The target is a bacterial YbaK/aminoacyl-tRNA synthetase-associated domain-containing protein.

Target sequence: MRVEQVKQHLAKYQLSESIITLDESSASVEEAAKALHIQPEQVAKSLTFSSEEGCIMVLLAGDRKVHNGKFKRTFHTKPHMLSSDQVLAYTNHEVGGVCPFGVNDHVFVYLDRSLQNYDYVYPACGERNNAIKLTPQQLYEISQAIDWVDVAKDQ

Starting binder sequence: NEKFTEEDRIELRRLEKIELHYERIIERMRRHPEKFSDEDVAETLRLHREAREQKQELIEKKRRAARQ

Predicted starting complex, target first:
Amino acid sequence: MRVEQVKQHLAKYQLSESIITLDESSASVEEAAKALHIQPEQVAKSLTFSSEEGCIMVLLAGDRKVHNGKFKRTFHTKPHMLSSDQVLAYTNHEVGGVCPFGVNDHVFVYLDRSLQNYDYVYPACGERNNAIKLTPQQLYEISQAIDWVDVAKDQ
Amino acid sequence: NEKFTEEDRIELRRLEKIELHYERIIERMRRHPEKFSDEDVAETLRLHREAREQKQELIEKKRRAARQ
Repeated sequence: MRVEQVKQHLAKYQLSESIITLDESSASVEEAAKALHIQPEQVAKSLTFSSEEGCIMVLLAGDRKVHNGKFKRTFHTKPHMLSSDQVLAYTNHEVGGVCPFGVNDHVFVYLDRSLQNYDYVYPACGERNNAIKLTPQQLYEISQAIDWVDVAKDQ
Repeated sequence: NEKFTEEDRIELRRLEKIELHYERIIERMRRHPEKFSDEDVAETLRLHREAREQKQELIEKKRRAARQ
């Protein structure tokens, strides 16, 4: 089960008991912010893109969108979003629960600097109704992110 | 007594992913040389080399720790 893979990953960092399970959906940024009683910009949303190299996963603040030009300069390919079937195949997560935890070796995880403006950010944990509260540095470490990037549109 | 820590294992895995991603980007750049500037290629090669060098240092640390 996908949540068990997420729990196994988080257990390596002593965080498996820190998963917040909600009675409400947190499958979208708006739903997550409402259910967690946080601002949308504190949601760490996971966007997935196809490339010849595999899946590029970018986490960014929930109120931001990807800037196409910055993305192309950084990754040397256009930002083509994965379909729902591709999301499941690459990440073993369903849309609404996508997270960087427990993903396979063909998923290249990056964190956008928009996440660094907040003391705490809240990514999903593999289900449409869960999240975890992390500092940006914790997220960087436990997601095994390759690097910080600047690919969000300016406000 | 040099130890190979859990932090070292996490970093080694991260460096392996970095190296793999840049290897694949470099391969694509070689297939399509007209699409990439010399600067893009040089920067990607530099990042790949840095990751490989850092990875090799950790592999050597792991080997030394295993001999203890």

All structures and binding effects described here are computed; none is measured.

## Mutant 1: R28Q and F36L

With the replacements R28Q and F36L, is the design a poorer binder than the starting one?

Result: Yes, it is predicted to be poorer. In the binder's first helix, R28 forms a salt bridge with target E53 and hydrogen-bonds to the backbone of F75 and H76. Binder F36, in a loop, rests on target H76. The mutant yields no reliable bound structure, and neither replacement can be blamed alone.

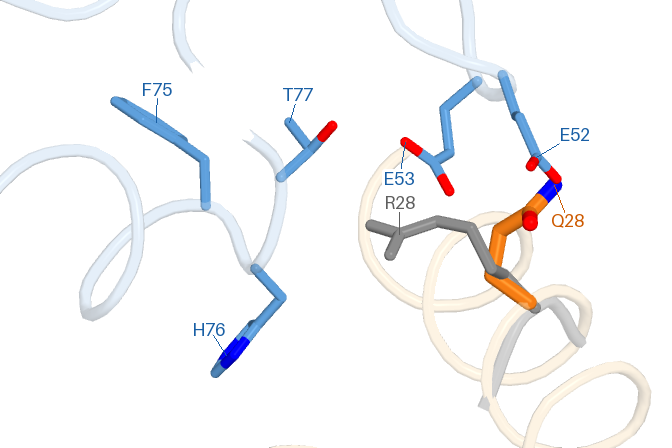
R28Q, overlaid on the earlier design's pose near target E52, E53, F75 and H76, with the old side chain gray, the new one orange and target residues blue. These views use one predicted model apiece and draw its polar contacts as dashes; the text goes by what most predictions agree on, which may be fewer bonds.

## Mutant 2: R28K

Does R28K make a stronger or weaker binder than the starting design?

Result: Weaker, by prediction, again without a dependable pose. Lysine keeps the charge, so charge alone seems insufficient. Arginine's branched tip can probably serve target E53 and the nearby backbone together in a way that a single amine cannot.

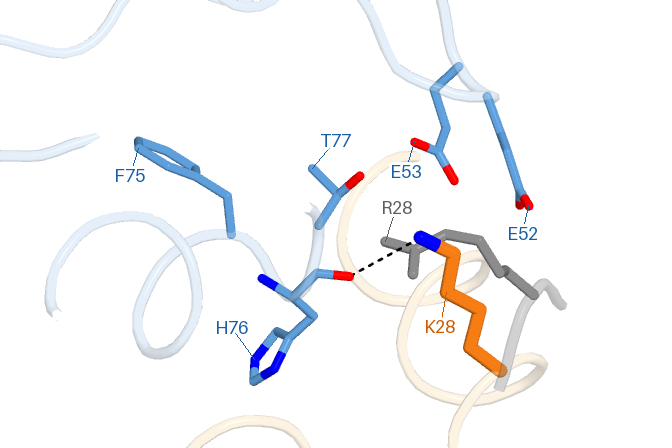
R28K beside target E52, E53, F75 and H76.

## Mutant 3: H21Q

After H21Q, does the binder hold the target more or less avidly?

Result: Less avidly, the model suggests. H21, in the first helix, lies against target E53, I56, F108 and Y110 and hydrogen-bonds to Y110. Glutamine cannot be placed with confidence; a flexible polar chain may suit this largely hydrophobic patch poorly.

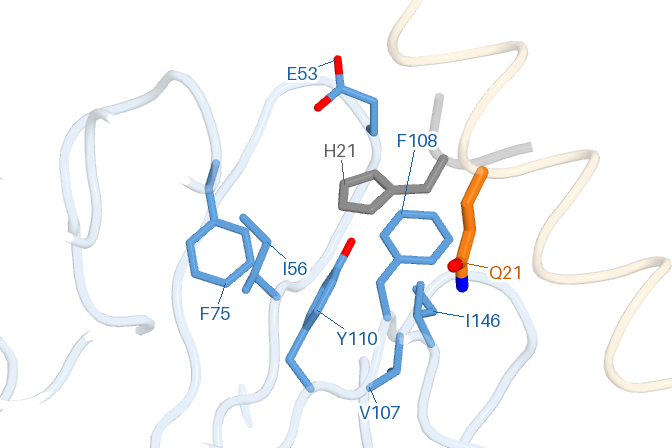
H21Q near target E53, I56, F108 and Y110.

## Mutant 4: R24L

Can R24L be regarded as beneficial for engaging the target?

Result: Yes, it is predicted to help. R24, in the first helix, hydrogen-bonds to target H106 and the backbone of E53. Leucine gives up both bonds but still leans on E53. With target F108 close by, a compact nonpolar side chain may be worth more than those bonds. R24L is carried forward.

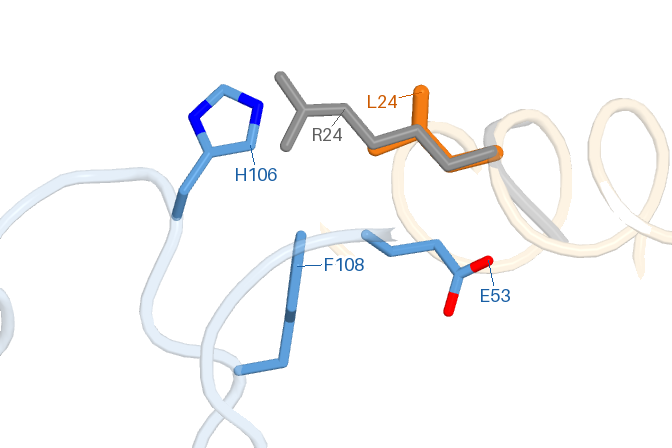
R24L beside target E53, H106 and F108.

## Mutant 5: K17L and H21F

Would you expect K17L with H21F to loosen the hold of the best design so far?

Result: Yes, the modelled hold loosens. K17, in the first helix, packs against target I146, whereas leucine only grazes it and its neighbors. F21 keeps histidine's contacts with target E53, F108 and Y110 but loses I56 and the hydrogen bond. Either replacement could be responsible.

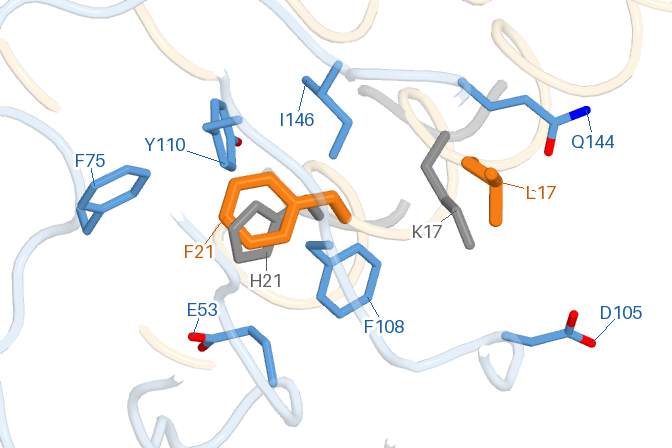
K17L and H21F near target E53, F108, Y110 and I146.

## Mutant 6: H21A

Is it true that H21A would leave binding unaffected?

Result: No, predicted binding rises. Alanine gives up target E53, I56 and Y110, keeps F108 and picks up I146. Binder K17 gains a hydrogen bond to the target's V107 backbone, though binder R14 loses one to the I146 backbone. Alongside the glutamine and phenylalanine mutants, this suggests that a small residue lets the helix settle better. H21A joins R24L.

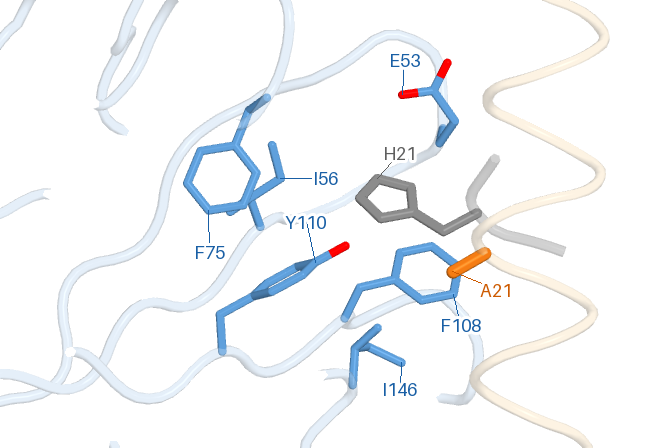
H21A near target F108, Y110 and I146.

## Mutant 7: L24R

Is the L24R mutant a poorer binder than the best design so far?

Result: Yes, far poorer in the prediction. L24 now touches target F108 as well as E53, and restoring arginine leaves no trustworthy pose. The site appears to prefer leucine's nonpolar surface to a long charged chain.

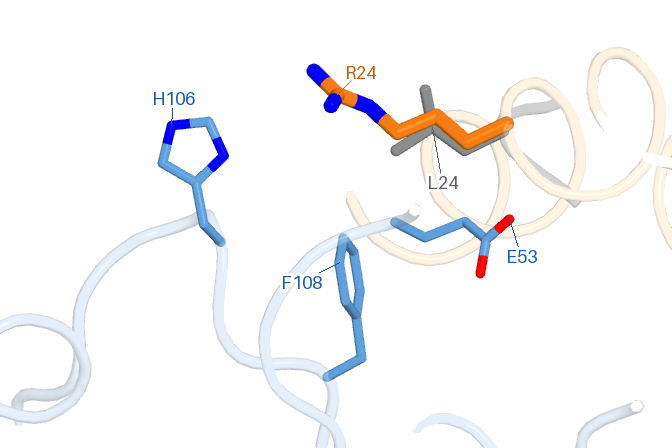
L24R beside target E53, H106 and F108.

## Mutant 8: I10V and L24R

Do I10V and L24R together make a stronger or weaker binder than the best design so far?

Result: Much weaker, as computed, with no convincing bound arrangement. I10, early in the first helix, rests on target Y13, and valine is one carbon smaller. Since L24R alone causes a large drop, we learn little about valine.

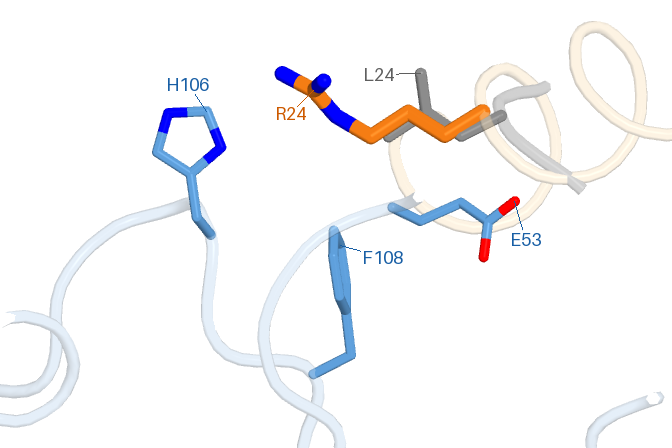
The L24R replacement of this pair, near target E53, H106 and F108.

## Mutant 9: I18A

After I18A, does the binder engage the target more or less avidly?

Result: Far more avidly, it is predicted. Alanine, in the first helix, touches target I146 just as isoleucine does. Binder I10 and R14 gain backbone hydrogen bonds to target Q144, while binder K17, L20 and I25 each shed a packing contact. Less bulk plausibly lets the helix sit closer to the target's Q144 to I146 loop. I18A is kept.

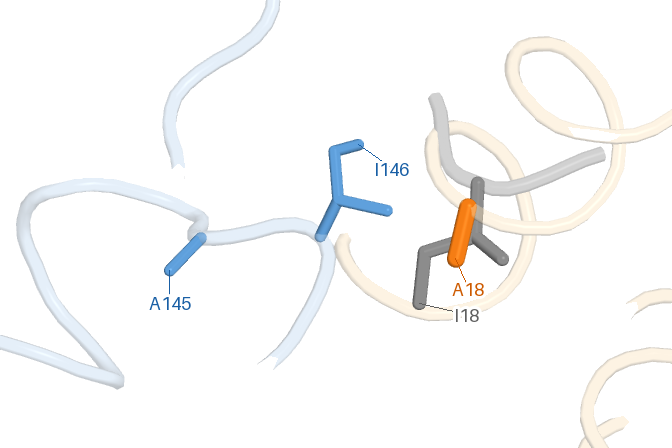
I18A beside target A145 and I146.

## Mutant 10: I10S

Can I10S be counted as a benefit to binding?

Result: No, it is predicted to be detrimental. Isoleucine packs against target Y13 and E141. Serine still touches Y13 and adds hydrogen bonds to Y13 and Q144, but loses E141, and binder Y22 loses its bond to target D147. The new bonds apparently do not repay the lost nonpolar bulk.

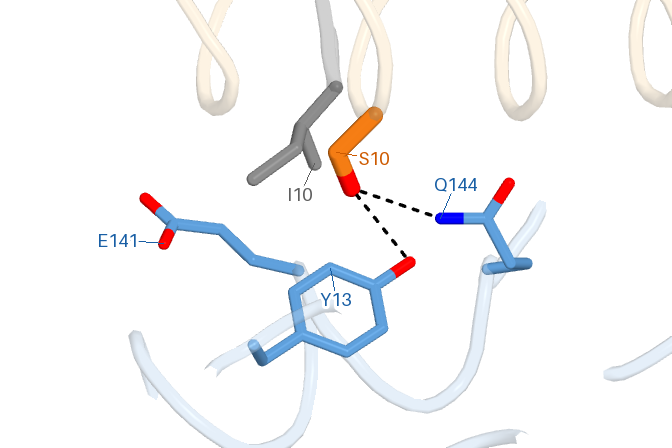
I10S near target Y13, E141 and Q144.

## Mutant 11: L47I

Would you expect L47I to loosen the binder's hold?

Result: Yes, the computed hold loosens greatly. L47, in the second helix, only brushes target D147, and isoleucine makes no lasting contact. Yet binder I10 and R14 lose their backbone hydrogen bonds to target Q144. The local contacts cannot explain so large an effect; isoleucine's branch near the backbone may disturb how the binder's helices fit together.

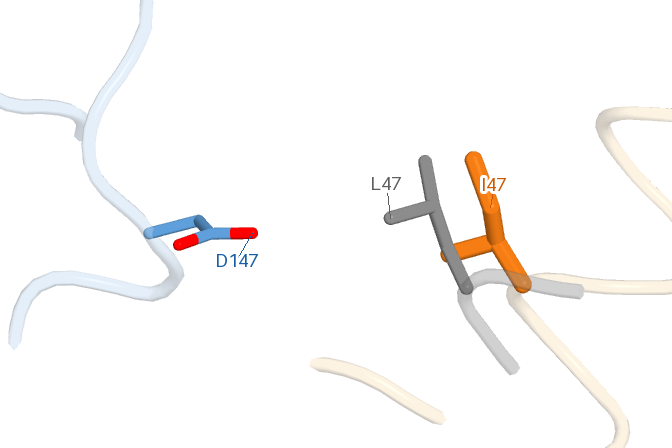
L47I near target D147.

## Mutant 12: I10S and L45K

Is it true that I10S with L45K would leave binding unaffected?

Result: No, predicted binding drops sharply. Serine again hydrogen-bonds to target Y13 and Q144. Position 45, in the second helix, has no consistent target contact with either side chain, but binder Y22 and H32 lose bonds to target D147 and E52, respectively. The drop exceeds that of I10S alone, so L45K probably adds an indirect cost.

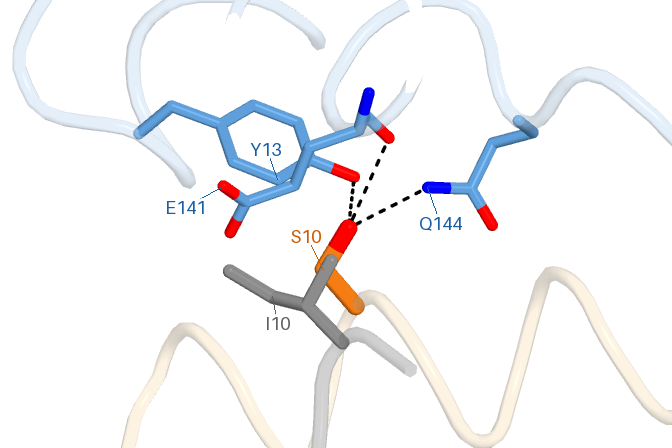
The I10S replacement of this pair, near target Y13, E141 and Q144.

## Mutant 13: Y22W and F36H

Is the mutant with Y22W and F36H a poorer binder than the best design so far?

Result: No, it is predicted to be better. At position 22 in the first helix, tryptophan keeps tyrosine's contact with target I146 and trades a hydrogen bond to D147 for packing on Y110. H36 rests on target H76 as phenylalanine does, and binder R28 gains target T77. The broader ring may help, but the replacements cannot be credited separately. Both are carried forward.

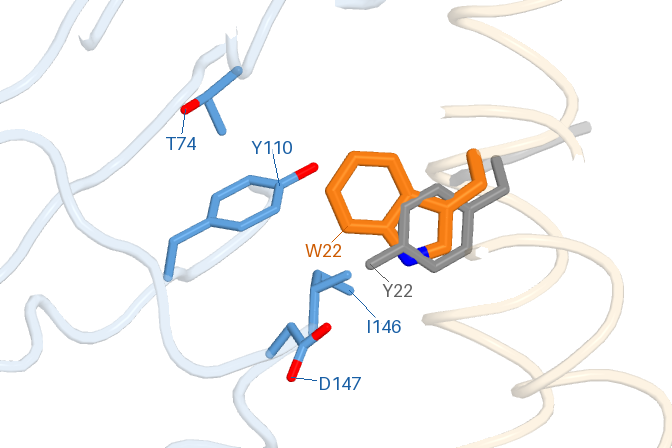
Y22W near target Y110, I146 and D147.

## Mutant 14: I10A and L24K

Do I10A and L24K give a stronger or weaker binder than the best design so far?

Result: Far weaker, by prediction, and no credible pose emerges. Alanine shrinks the side chain lying on target Y13 and E141, while lysine brings charge to leucine's place against E53 and F108. Both echo earlier losses at these positions, but their shares are unknown.

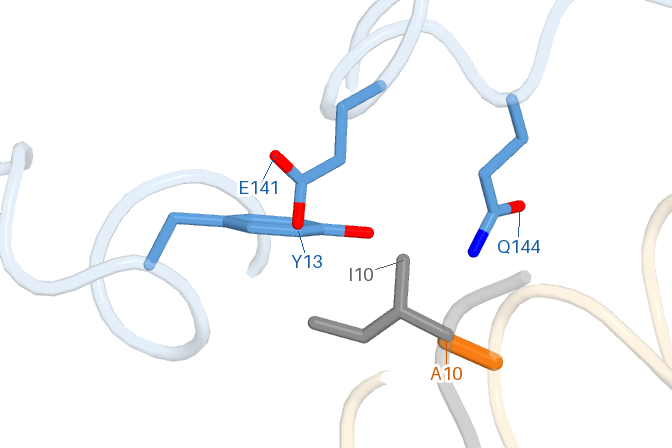
I10A near target Y13, E141 and Q144.

## Mutant 15: I25V

After I25V, does the binder grip the target more or less avidly?

Result: Much less avidly, the model indicates. I25, in the first helix, only skims target E53, F75, H76 and Y110, whereas valine packs against F75 and H76. Farther along, however, binder I10 loses target Y13 and E141, and binder R14 loses its hydrogen bond to target Y140. The helix may shift, gaining locally at the expense of its other end.

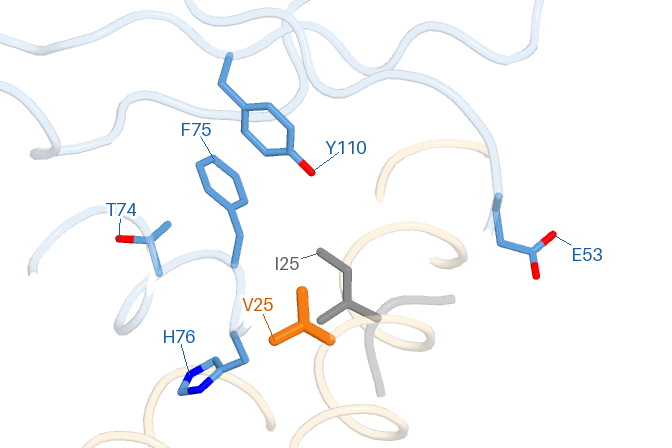
I25V near target E53, F75, H76 and Y110.

## Mutant 16: R14Y

Can R14Y be considered helpful for engaging the target?

Result: No, it is predicted to be highly detrimental. R14, in the first helix, hydrogen-bonds to target Y140 and the backbone of A145 and I146. With tyrosine, the bound structure becomes uncertain. A rigid ring with one hydroxyl probably cannot replace arginine's several hydrogen-bond donors.

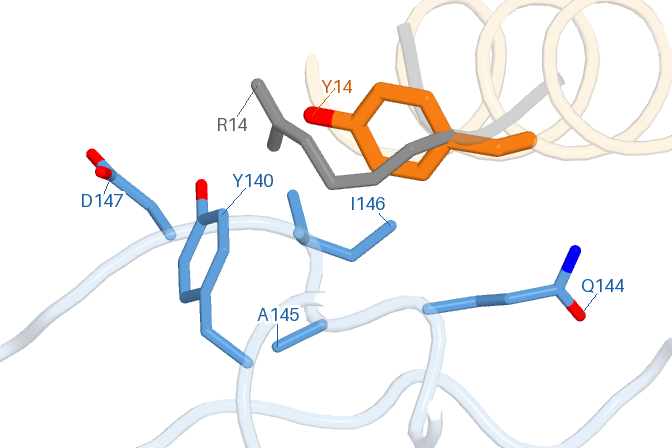
R14Y near target Y140, Q144, A145 and I146.

## Mutant 17: L24Y and I25F

Would you expect L24Y with I25F to loosen the hold of the best design so far?

Result: Yes, it loosens in the prediction. Y24 keeps target E53 but exchanges F108 for E52, and F25 presses on target F75, H76 and Y110. As with I25V, binder I10 loses target E141 and binder R14 loses its bond to target Y140. The helix may again be displaced, though neither ring can be singled out.

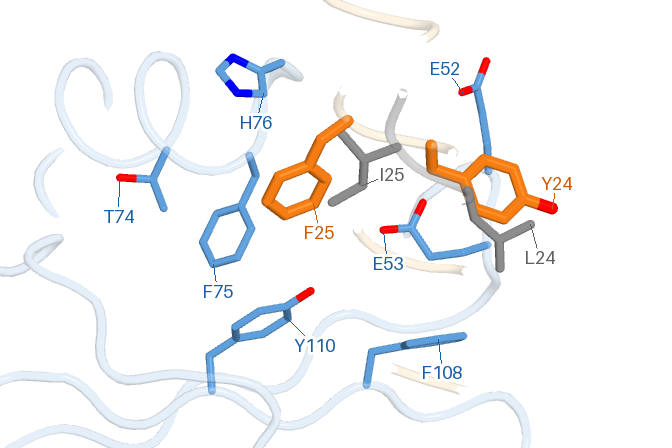
L24Y and I25F near target E52, E53, F75, H76, F108 and Y110.

## What the target wants

The best design overall carries I18A, H21A, Y22W, R24L and F36H. It is predicted to bind far better than the starting design, with a confidently modelled interface.

Final binder sequence: NEKFTEEDRIELRRLEKAELAWELIIERMRRHPEKHSDEDVAETLRLHREAREQKQELIEKKRRAARQ

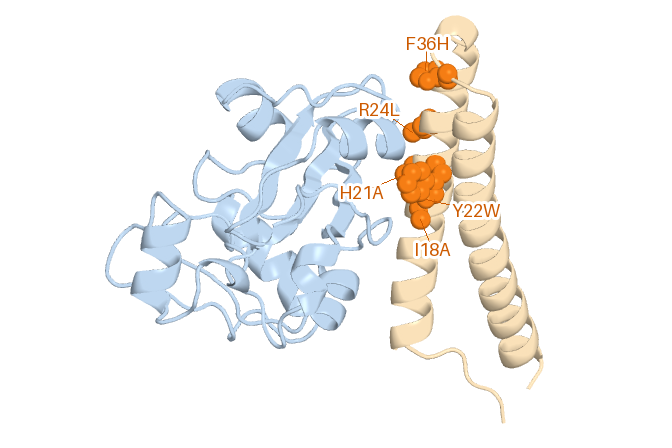
The final complex, with the target pale blue, the binder pale orange and side chains that differ from the start as orange spheres.

The predictions favor a first helix secured by two arginines: R14 at target Y140 and the A145 and I146 backbone, and R28 at target E53 and the F75 and H76 backbone. Between them, they favor alanines at 18 and 21, facing target I146 and F108, and leucine at 24, against E53 and F108. Isoleucine is the preferred residue among those tried at 10, on target Y13, and at 25, despite its light contact there. W22, on target Y110 and I146, and H36, on target H76, are supported only as a pair. Binder K17 adds bonds to the target's D105 and V107 backbone, while binder R31 and H32 engage target E52.

The predictions argue against replacing either arginine, enlarging positions 18 or 21, putting positive charge at 24, or giving up nonpolar bulk at 10 for extra hydrogen bonds. They also favor leaving binder L47, and probably L45, intact, even though these leucines make little or no contact with the target.